Researcher: The target is a PTS EIIB type-3 domain-containing protein from Enterococcus: MSTAIVVYQSTPMLGKNKFPNGNILGMFKQNKLVTTLNRALEKEGSHWLAVLDNSIADIDVIAQKADAIICVPGLQKQFDIKNYPKEKVFYFDSLRYHELNLDKVLKFLESIEQ

The starting antibody Fv is: VH: QVQLQQSGPRLVRPSQTLSLTCAISGDSVSKKFVAWSWIRQSPSRGLEWLGRTYPTLPWLNKYAVSVESRITVNPDTSRNQFTLQLNSVTPEDTALYYCARGRGESAVSQEFDYWGQGTLVTVSS VL: QSALTQPASVSGSPGQSITISCTGTSSDIGYGDFVHWYQQHPDKAPKVLLYEVDERPSGVSSRFSGSKSGNTASLTISGLQAEDQADYHCQSEDIDGRGVFGGGTKLTVL

The predicted pose of the binder on its target:
Amino acid sequence: MSTAIVVYQSTPMLGKNKFPNGNILGMFKQNKLVTTLNRALEKEGSHWLAVLDNSIADIDVIAQKADAIICVPGLQKQFDIKNYPKEKVFYFDSLRYHELNLDKVLKFLESIEQ
Amino acid sequence: QVQLQQSGPRLVRPSQTLSLTCAISGDSVSKKFVAWSWIRQSPSRGLEWLGRTYPTLPWLNKYAVSVESRITVNPDTSRNQFTLQLNSVTPEDTALYYCARGRGESAVSQEFDYWGQGTLVTVSS
Amino acid sequence: QSALTQPASVSGSPGQSITISCTGTSSDIGYGDFVHWYQQHPDKAPKVLLYEVDERPSGVSSRFSGSKSGNTASLTISGLQAEDQADYHCQSEDIDGRGVFGGGTKLTVL
Repeated sequence: MSTAIVVYQSTPMLGKNKFPNGNILGMFKQNKLVTTLNRALEKEGSHWLAVLDNSIADIDVIAQKADAIICVPGLQKQFDIKNYPKEKVFYFDSLRYHELNLDKVLKFLESIEQ
Repeated sequence: QVQLQQSGPRLVRPSQTLSLTCAISGDSVSKKFVAWSWIRQSPSRGLEWLGRTYPTLPWLNKYAVSVESRITVNPDTSRNQFTLQLNSVTPEDTALYYCARGRGESAVSQEFDYWGQGTLVTVSS
Repeated sequence: QSALTQPASVSGSPGQSITISCTGTSSDIGYGDFVHWYQQHPDKAPKVLLYEVDERPSGVSSRFSGSKSGNTASLTISGLQAEDQADYHCQSEDIDGRGVFGGGTKLTVL
């Protein structure tokens, strides 16, 4: 079983509020992303499991648990991945995230070999 | 079809351990994306979630704050069941106890889609 | 671990629509933003009615619908029928992943 960690907050110097990307929204969208993604992964018989980050975007904690990282829109510069392999990091575009379109993130996870 | 069948004593004396068993048919206690919970119901407190075991994701095992010092929820893969042990019971633990399957594709959503039949447990001298 | 607030009782006549509210805090409904609803008839176990605010399991009538605004979720039953007379429970999870239930609402169909 491989773990994909979903990151929705900025690296701590910017990420003290609970609303990702500066939006004034609750947790609904990222929670819905996680449950919708895991239902799709289960239906495909995938070995992946998505888990929402609970470290407030601390890459040192995330890297110890994550076989891949999935970022909500707007984190390309706001979440510091340090030395984490860039090919194991996926960034949602805003339209796919808003519509919960999983086609690219499912292909991304499939492409990562363990 | 998934079915949950409960067993255990209906009368327990104060200070003893309440032990209940939930036998699972039509599913596996070790199934991915599923957690197994105990929930109790009383007139004064309504439904109260007590705790869960998540055999494939053990880091998501959790107990209610109110009972966390006294409770253990364990899977039993060989018998395809899970158990509740609640130590040092008092009359406040008198309730109708349910086991339930938590349909959770992640830690963020745990709706209970299958329930046992319920076991009314009385704690008294 | 806090309880969610529901009205103790609601009543309606056959054919009417009724709404049951479920109010939490920023550390449960407002944090996780998910709520689930259960219907419970006398002497029976609860049955899931809606999950993740507004998702309806297979076999649940479209007369049951859900919504959420802020820390308050709502269950709406349209076209009220006698068999809808039951207890209704809402449930969410707190910030630590612990289950949290409402106090329950008794629906009486007049």

Modeller: Every structure and binding outcome here is computed, and none is measured.

Researcher: The first variant has H:E105T and L:F34W, with each chain numbered sequentially, H: and L: marking heavy and light, and target residues unprefixed. H:Glu105 touches Asn38 and forms a salt bridge with Arg39, but lies near the like-charged Glu42. L:Phe34 rests against Phe28, Asn31, Lys32 and Thr35. Would these changes disrupt predicted binding?

Modeller: Yes, predicted binding is far worse than for the starting design, our reference. No reliable pose emerges, so neither change can be singled out.

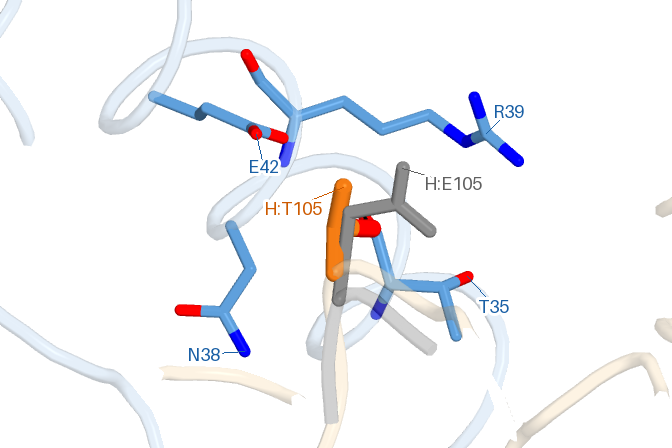
H:E105T is shown with Thr35, Asn38, Arg39 and Glu42, with the old side chain gray, the new one orange and target residues blue. These views use one predicted model apiece and draw its polar contacts as dashes; the text goes by what most predictions agree on, which may be fewer bonds.

Researcher: Take H:T56Y, H:S109L, L:G32Q and L:F34Y. H:Thr56 grazes Met1, H:Ser109 grazes Thr35, and the L:Gly32 backbone hydrogen-bonds to Asn31, which L:Phe34 also touches. Does this set improve modelled binding, or is it a liability?

Modeller: It's predicted to be a serious liability, leaving the antibody's placement uncertain. All four side chains grow, so crowding is one possibility.

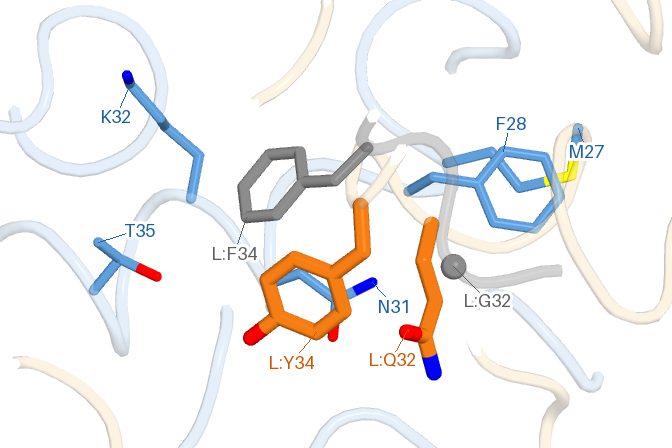
L:F34Y and L:G32Q appear with Met27, Phe28, Asn31, Lys32 and Thr35.

Researcher: Now H:E105D, H:S106T, L:D33R and L:F34Y. Besides the Arg39 bridge and the L:Phe34 ring, these affect H:Ser106, which brushes Val34, Asn38 and Ala50, and L:Asp33, which lies against Gly26 and hydrogen-bonds to the backbone of Met27 and Phe28. Is this a stronger predicted binder than the reference?

Modeller: No, it's expected to be much weaker, with no dependable pose. Aspartate can accept hydrogen bonds from backbone amides and arginine's side chain cannot, which may contribute.

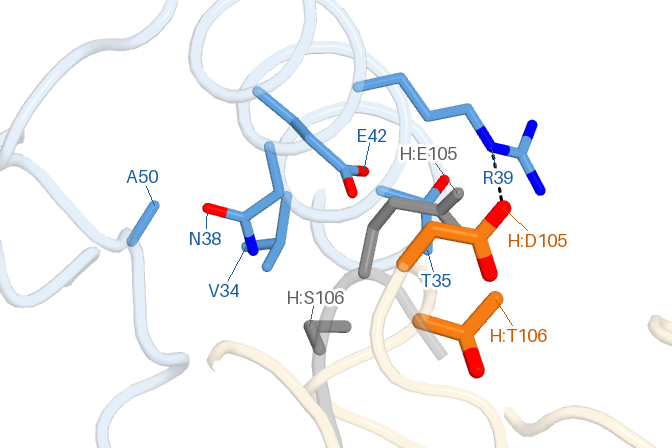
H:E105D and H:S106T are drawn with Val34, Asn38, Arg39, Glu42 and Ala50.

Researcher: Consider L:Y31I, L:D33E, L:F34V and L:I95W. L:Tyr31 touches Met27, L:Asp33 and L:Phe34 both meet Phe28, and L:Ile95 has no lasting contact. What's your verdict: a help, a hindrance, or neither?

Modeller: A major hindrance in the prediction, which settles on no clear complex. Reshaping three contacting residues of CDR-L1 together may spoil that loop's fit.

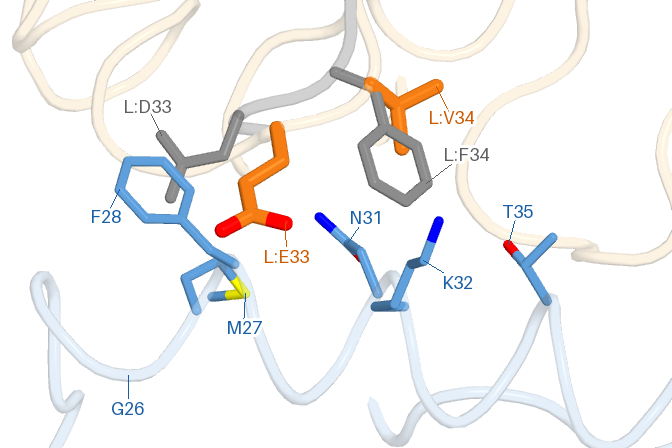
L:D33E and L:F34V are shown with Gly26, Met27, Phe28, Asn31, Lys32 and Thr35.

Researcher: H:G104S alters a glycine with no steady target contact, and L:Y31F removes the hydroxyl from the ring against Met27. Would they disrupt modelled binding?

Modeller: Yes, modelled binding suffers badly, and the pose is unresolved. The contacts don't explain so large an effect from such modest changes.

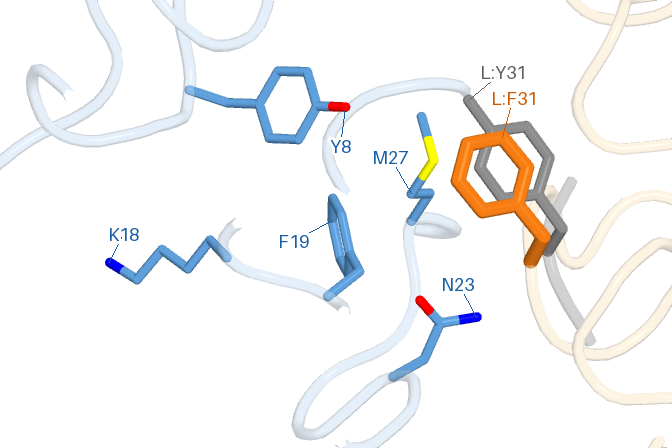
L:Y31F appears with Tyr8, Lys18, Phe19, Asn23 and Met27.

Researcher: H:L57F replaces the leucine against Met1 and Leu49, and L:G32D replaces the glycine bonded to Asn31. Is that an improvement or a liability?

Modeller: A large predicted liability, without a trustworthy pose. Either the bulkier ring or the new carboxylate might fit poorly.

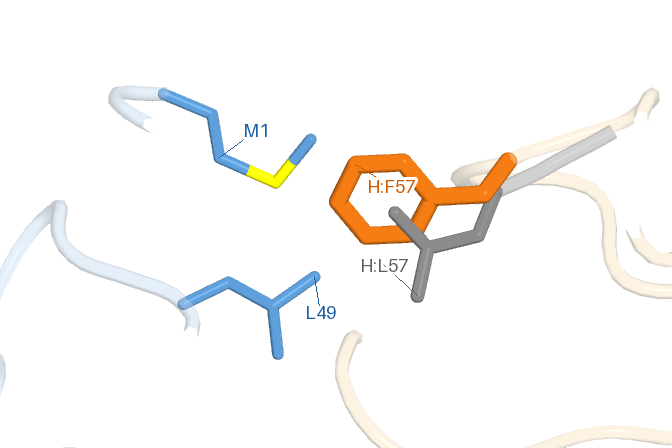
H:L57F is laid onto the reference pose beside Met1 and Leu49.

Researcher: H:E111Y replaces a glutamate that forms a salt bridge with Arg39, and L:Y31F again alters the ring against Met27. Is this variant expected to bind more strongly than the reference?

Modeller: No, it's predicted to be far weaker, and its placement is doubtful. Tyrosine cannot replace the charge pairing, though L:Y31F, now in two poor variants, is also suspect.

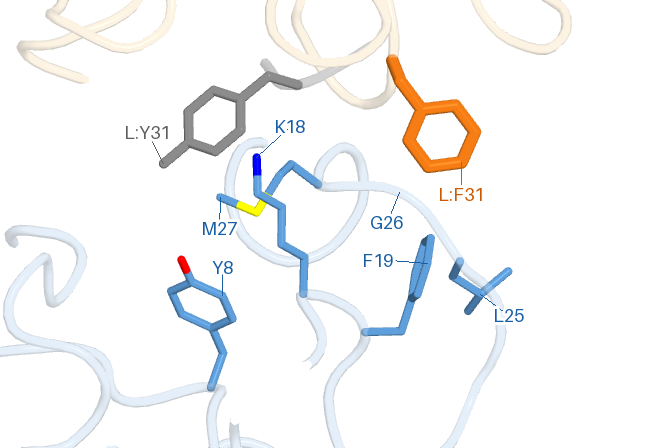
L:Y31F is overlaid on the reference pose with Tyr8, Lys18, Phe19, Leu25, Gly26 and Met27.

Researcher: L:F34Q removes the ring spanning Phe28 to Thr35, and L:Y51E replaces a framework tyrosine that skims Arg39. Help, hindrance, or neither?

Modeller: A severe hindrance, as computed, with no convincing arrangement. An acid near Arg39 looks attractive, but glutamine may be a poor substitute for phenylalanine's broad nonpolar face.

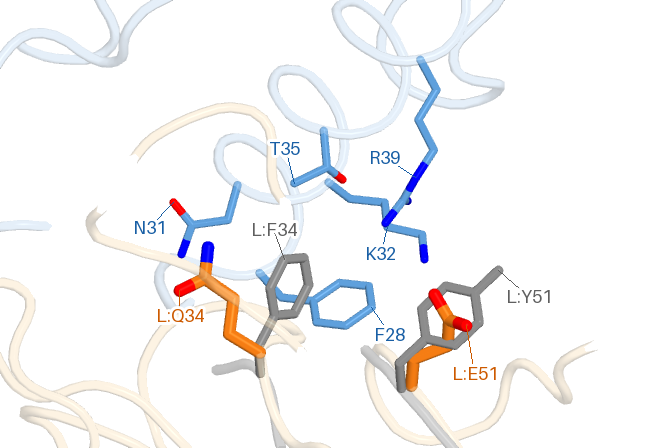
L:F34Q and L:Y51E are laid onto the reference pose with Phe28, Asn31, Lys32, Thr35 and Arg39.

Researcher: L:G32L adds a side chain to the glycine bonded to Asn31, while L:I95F enlarges a residue with no stable contact. Would they disrupt predicted binding?

Modeller: Yes, predicted binding falls sharply, and no firm pose remains. Glycine may permit a backbone shape or close approach that other residues hinder, although its replacement isn't isolated.

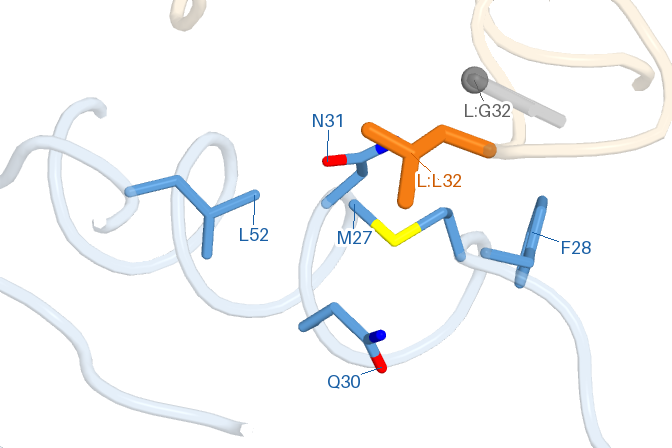
L:G32L is overlaid on the reference pose with Met27, Phe28, Gln30, Asn31 and Leu52.

Researcher: Next come H:F33S, H:S106E, L:Y31W and L:V53T. H:Phe33 lies against Asn38, Glu42 and Leu49, H:Ser106 brushes Asn38, L:Tyr31 meets Met27, and L:Val53 meets Phe28. Do they improve modelled binding, or are they a liability?

Modeller: They're a heavy liability in the model, which cannot place the antibody reliably. Serine and threonine both give up nonpolar surface, plausibly loosening the packing at Leu49 and Phe28.

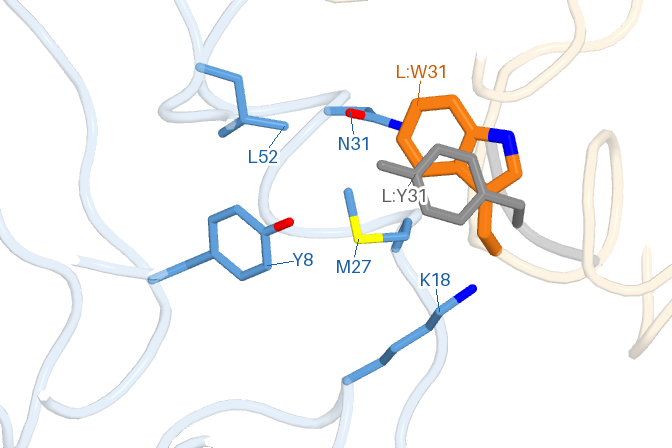
L:Y31W is laid onto the reference pose with Tyr8, Lys18, Met27, Asn31 and Leu52.

Researcher: H:E105Q neutralizes the glutamate near Arg39 and Glu42, and L:F34Y adds a hydroxyl to the ring against Phe28 and Lys32. Is this a stronger predicted binder than the reference?

Modeller: No, it's computed to be much weaker, with an uncertain pose. Every variant replacing L:Phe34 has fared badly, suggesting that even a hydroxyl may be unwelcome there.

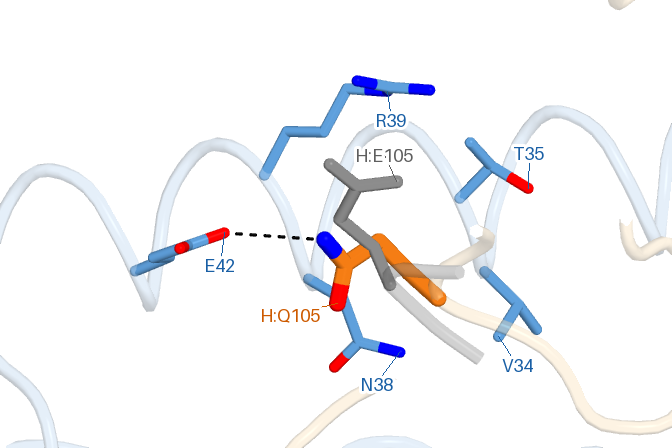
H:E105Q is shown with Val34, Thr35, Asn38, Arg39 and Glu42.

Researcher: Pair that same H:E105Q with H:F33H, which changes the ring against Asn38, Glu42 and Leu49. Your verdict: help, hindrance, or neither?

Modeller: A help to predicted binding, and both changes enter the new reference. H:His33 keeps all three contacts. H:Gln105 still touches Asn38 but loses the Arg39 bridge, and L:Phe34 loses Thr35. Relieving repulsion from Glu42 may outweigh those losses, though histidine could also contribute. The contrast with the previous variant adds suspicion to L:F34Y.

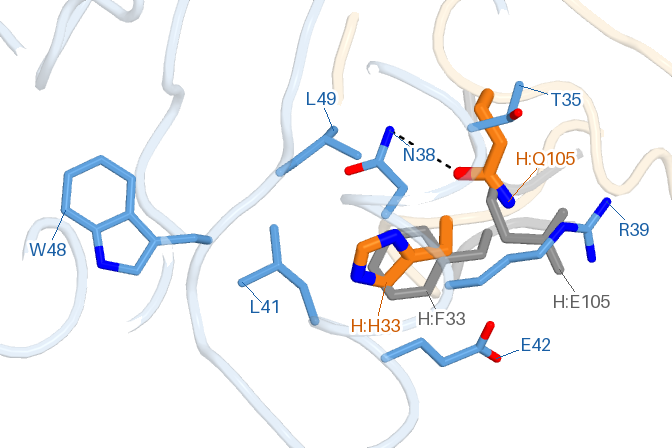
H:E105Q and H:F33H appear with Thr35, Asn38, Arg39, Glu42 and Leu49.

Researcher: Now take H:H33F, H:T56F, H:G104S and H:Q105Y. H:His33 meets Asn38, Glu42 and Leu49, H:Thr56 grazes Met1 and Leu49, H:Gly104 has no steady partner, and H:Gln105 touches Asn38. Would these disrupt modelled binding?

Modeller: No, they enhance modelled binding, and this variant becomes the reference. H:Tyr105 lies along Thr35, Asn38, Arg39 and Glu42, hydrogen-bonding to Glu42 and, through its backbone, to Asn38. H:Phe56 rests on Met1, the restored H:Phe33 keeps the same partners, and H:Ser104 makes no lasting contact.

Elsewhere, H:Lys32 gains a hydrogen bond to the Trp48 backbone but loses His47, H:Leu57 trades Val51 for Met1, L:Asp33 gains packing against Met27, and H:Lys31 loses a salt bridge to Glu42. Tyrosine plausibly suits this helix because its ring covers successive turns while its hydroxyl can donate to the acid. With four changes together, the credit remains shared.

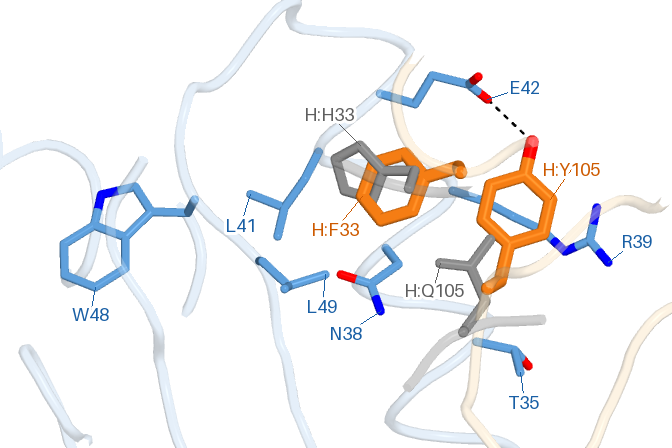
H:Q105Y and H:H33F are drawn with Thr35, Asn38, Arg39, Glu42, Trp48 and Leu49.

Researcher: H:R103H replaces an arginine that forms a salt bridge with Glu42, and H:Y105T removes that ring along the helix. Is this an improvement or a liability?

Modeller: A large predicted liability. H:His103 offers Glu42 only a hydrogen bond. H:Thr105 retains Thr35, Asn38 and Arg39, including the backbone bond, but no longer reaches Glu42, and H:Val108 loses Asn31. Both changes reduce the engagement of Glu42, a likely cause.

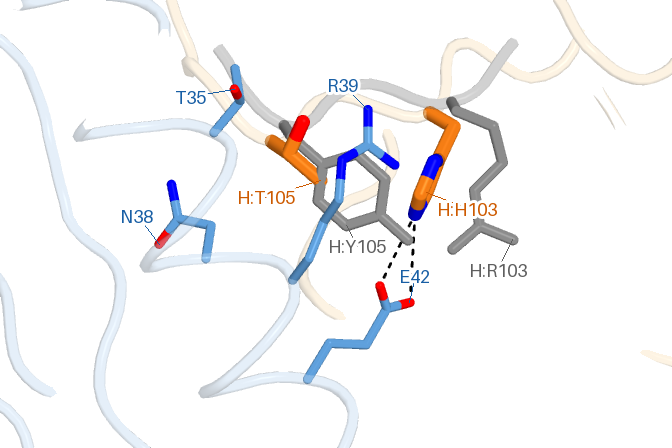
H:Y105T and H:R103H are shown with Thr35, Asn38, Arg39 and Glu42.

Researcher: Consider H:F56H, L:G32L, L:F34L and L:Y51F. H:Phe56 touches Met1, L:Gly32 bonds to Asn31, L:Phe34 covers Phe28, Asn31, Lys32 and Thr35, and L:Tyr51 now leans on Arg39. Is this variant expected to bind more strongly than the reference?

Modeller: No, it's predicted to be far weaker, and the pose shifts. H:His56 still meets Met1, but L:Leu32 touches Asn31 without the hydrogen bond, while L:Leu34 and L:Phe51 make no steady contact. The H:Glu111 bridge to Arg39 and the H:Val108 contact with Asn31 disappear. H:Leu57 moves from Met1 to Val51, H:Trp59 reaches Lys65, and L:Tyr31 meets Met27. These gains apparently cannot offset the poorer fit along the helix.

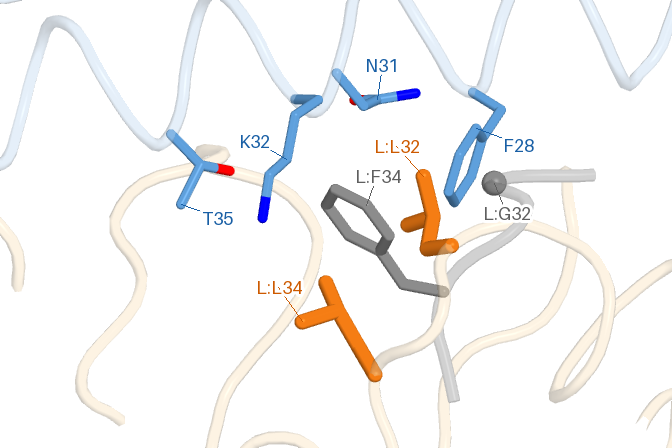
L:F34L and L:G32L appear with Phe28, Asn31, Lys32 and Thr35.

Researcher: H:F33I replaces the ring against Asn38, Glu42 and Leu49, and L:G32Q replaces the glycine bonded to Asn31. A help, a hindrance, or neither?

Modeller: A major predicted hindrance, with no credible pose. Branched isoleucine may fit less well than a flat ring, but every variant replacing L:Gly32 has also done poorly.

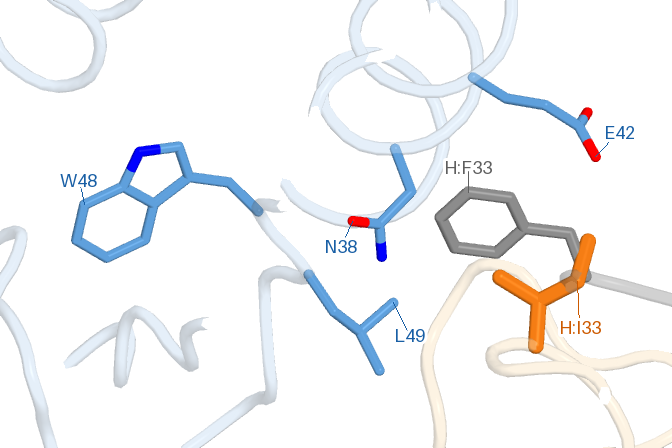
H:F33I is drawn with Asn38, Glu42, Trp48 and Leu49.

Researcher: Which design is best overall?

Modeller: The current reference, which differs from the start by H:T56F, H:G104S and H:E105Y. It is predicted to bind far better than the start, with a confidently modelled interface: VH: QVQLQQSGPRLVRPSQTLSLTCAISGDSVSKKFVAWSWIRQSPSRGLEWLGRTYPFLPWLNKYAVSVESRITVNPDTSRNQFTLQLNSVTPEDTALYYCARGRSYSAVSQEFDYWGQGTLVTVSS VL: QSALTQPASVSGSPGQSITISCTGTSSDIGYGDFVHWYQQHPDKAPKVLLYEVDERPSGVSSRFSGSKSGNTASLTISGLQAEDQADYHCQSEDIDGRGVFGGGTKLTVL

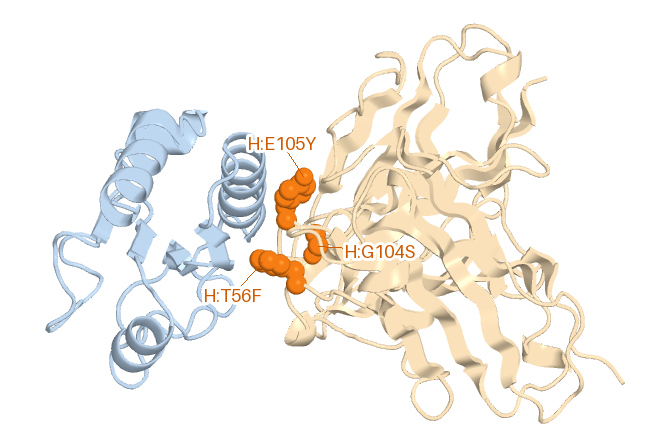
The whole final complex has the target in pale blue, the binder in pale orange, and the side chains that differ from the start as orange spheres.

Researcher: What does this target want from a binder?

Modeller: The predictions favor aromatic rings along its helix: phenylalanine at L:34 against Phe28 to Thr35, tyrosine at H:105 reaching Glu42, and phenylalanine, or perhaps histidine, at H:33. Nonpolar H:Phe56 and H:Leu57 together cover Met1 and Leu49, while L:Val53 meets Phe28 and H:Val108 meets Asn31.

They also favor complementary charges, with L:Glu52, L:Glu55 and H:Glu111 facing the Lys32 and Arg39 patch, and H:Arg103 facing Glu42. Hydrogen bonds run from L:Asp33 to the Met27 and Phe28 backbone, from H:Lys32 to the Ser46 and Trp48 backbone, and from the L:Gly32 backbone to Asn31.

They argue against placing an acid beside Glu42, stripping away its partners, or replacing L:Tyr31 through L:Phe34, even conservatively. Because every variant combines changes, each preference for a single position remains an inference.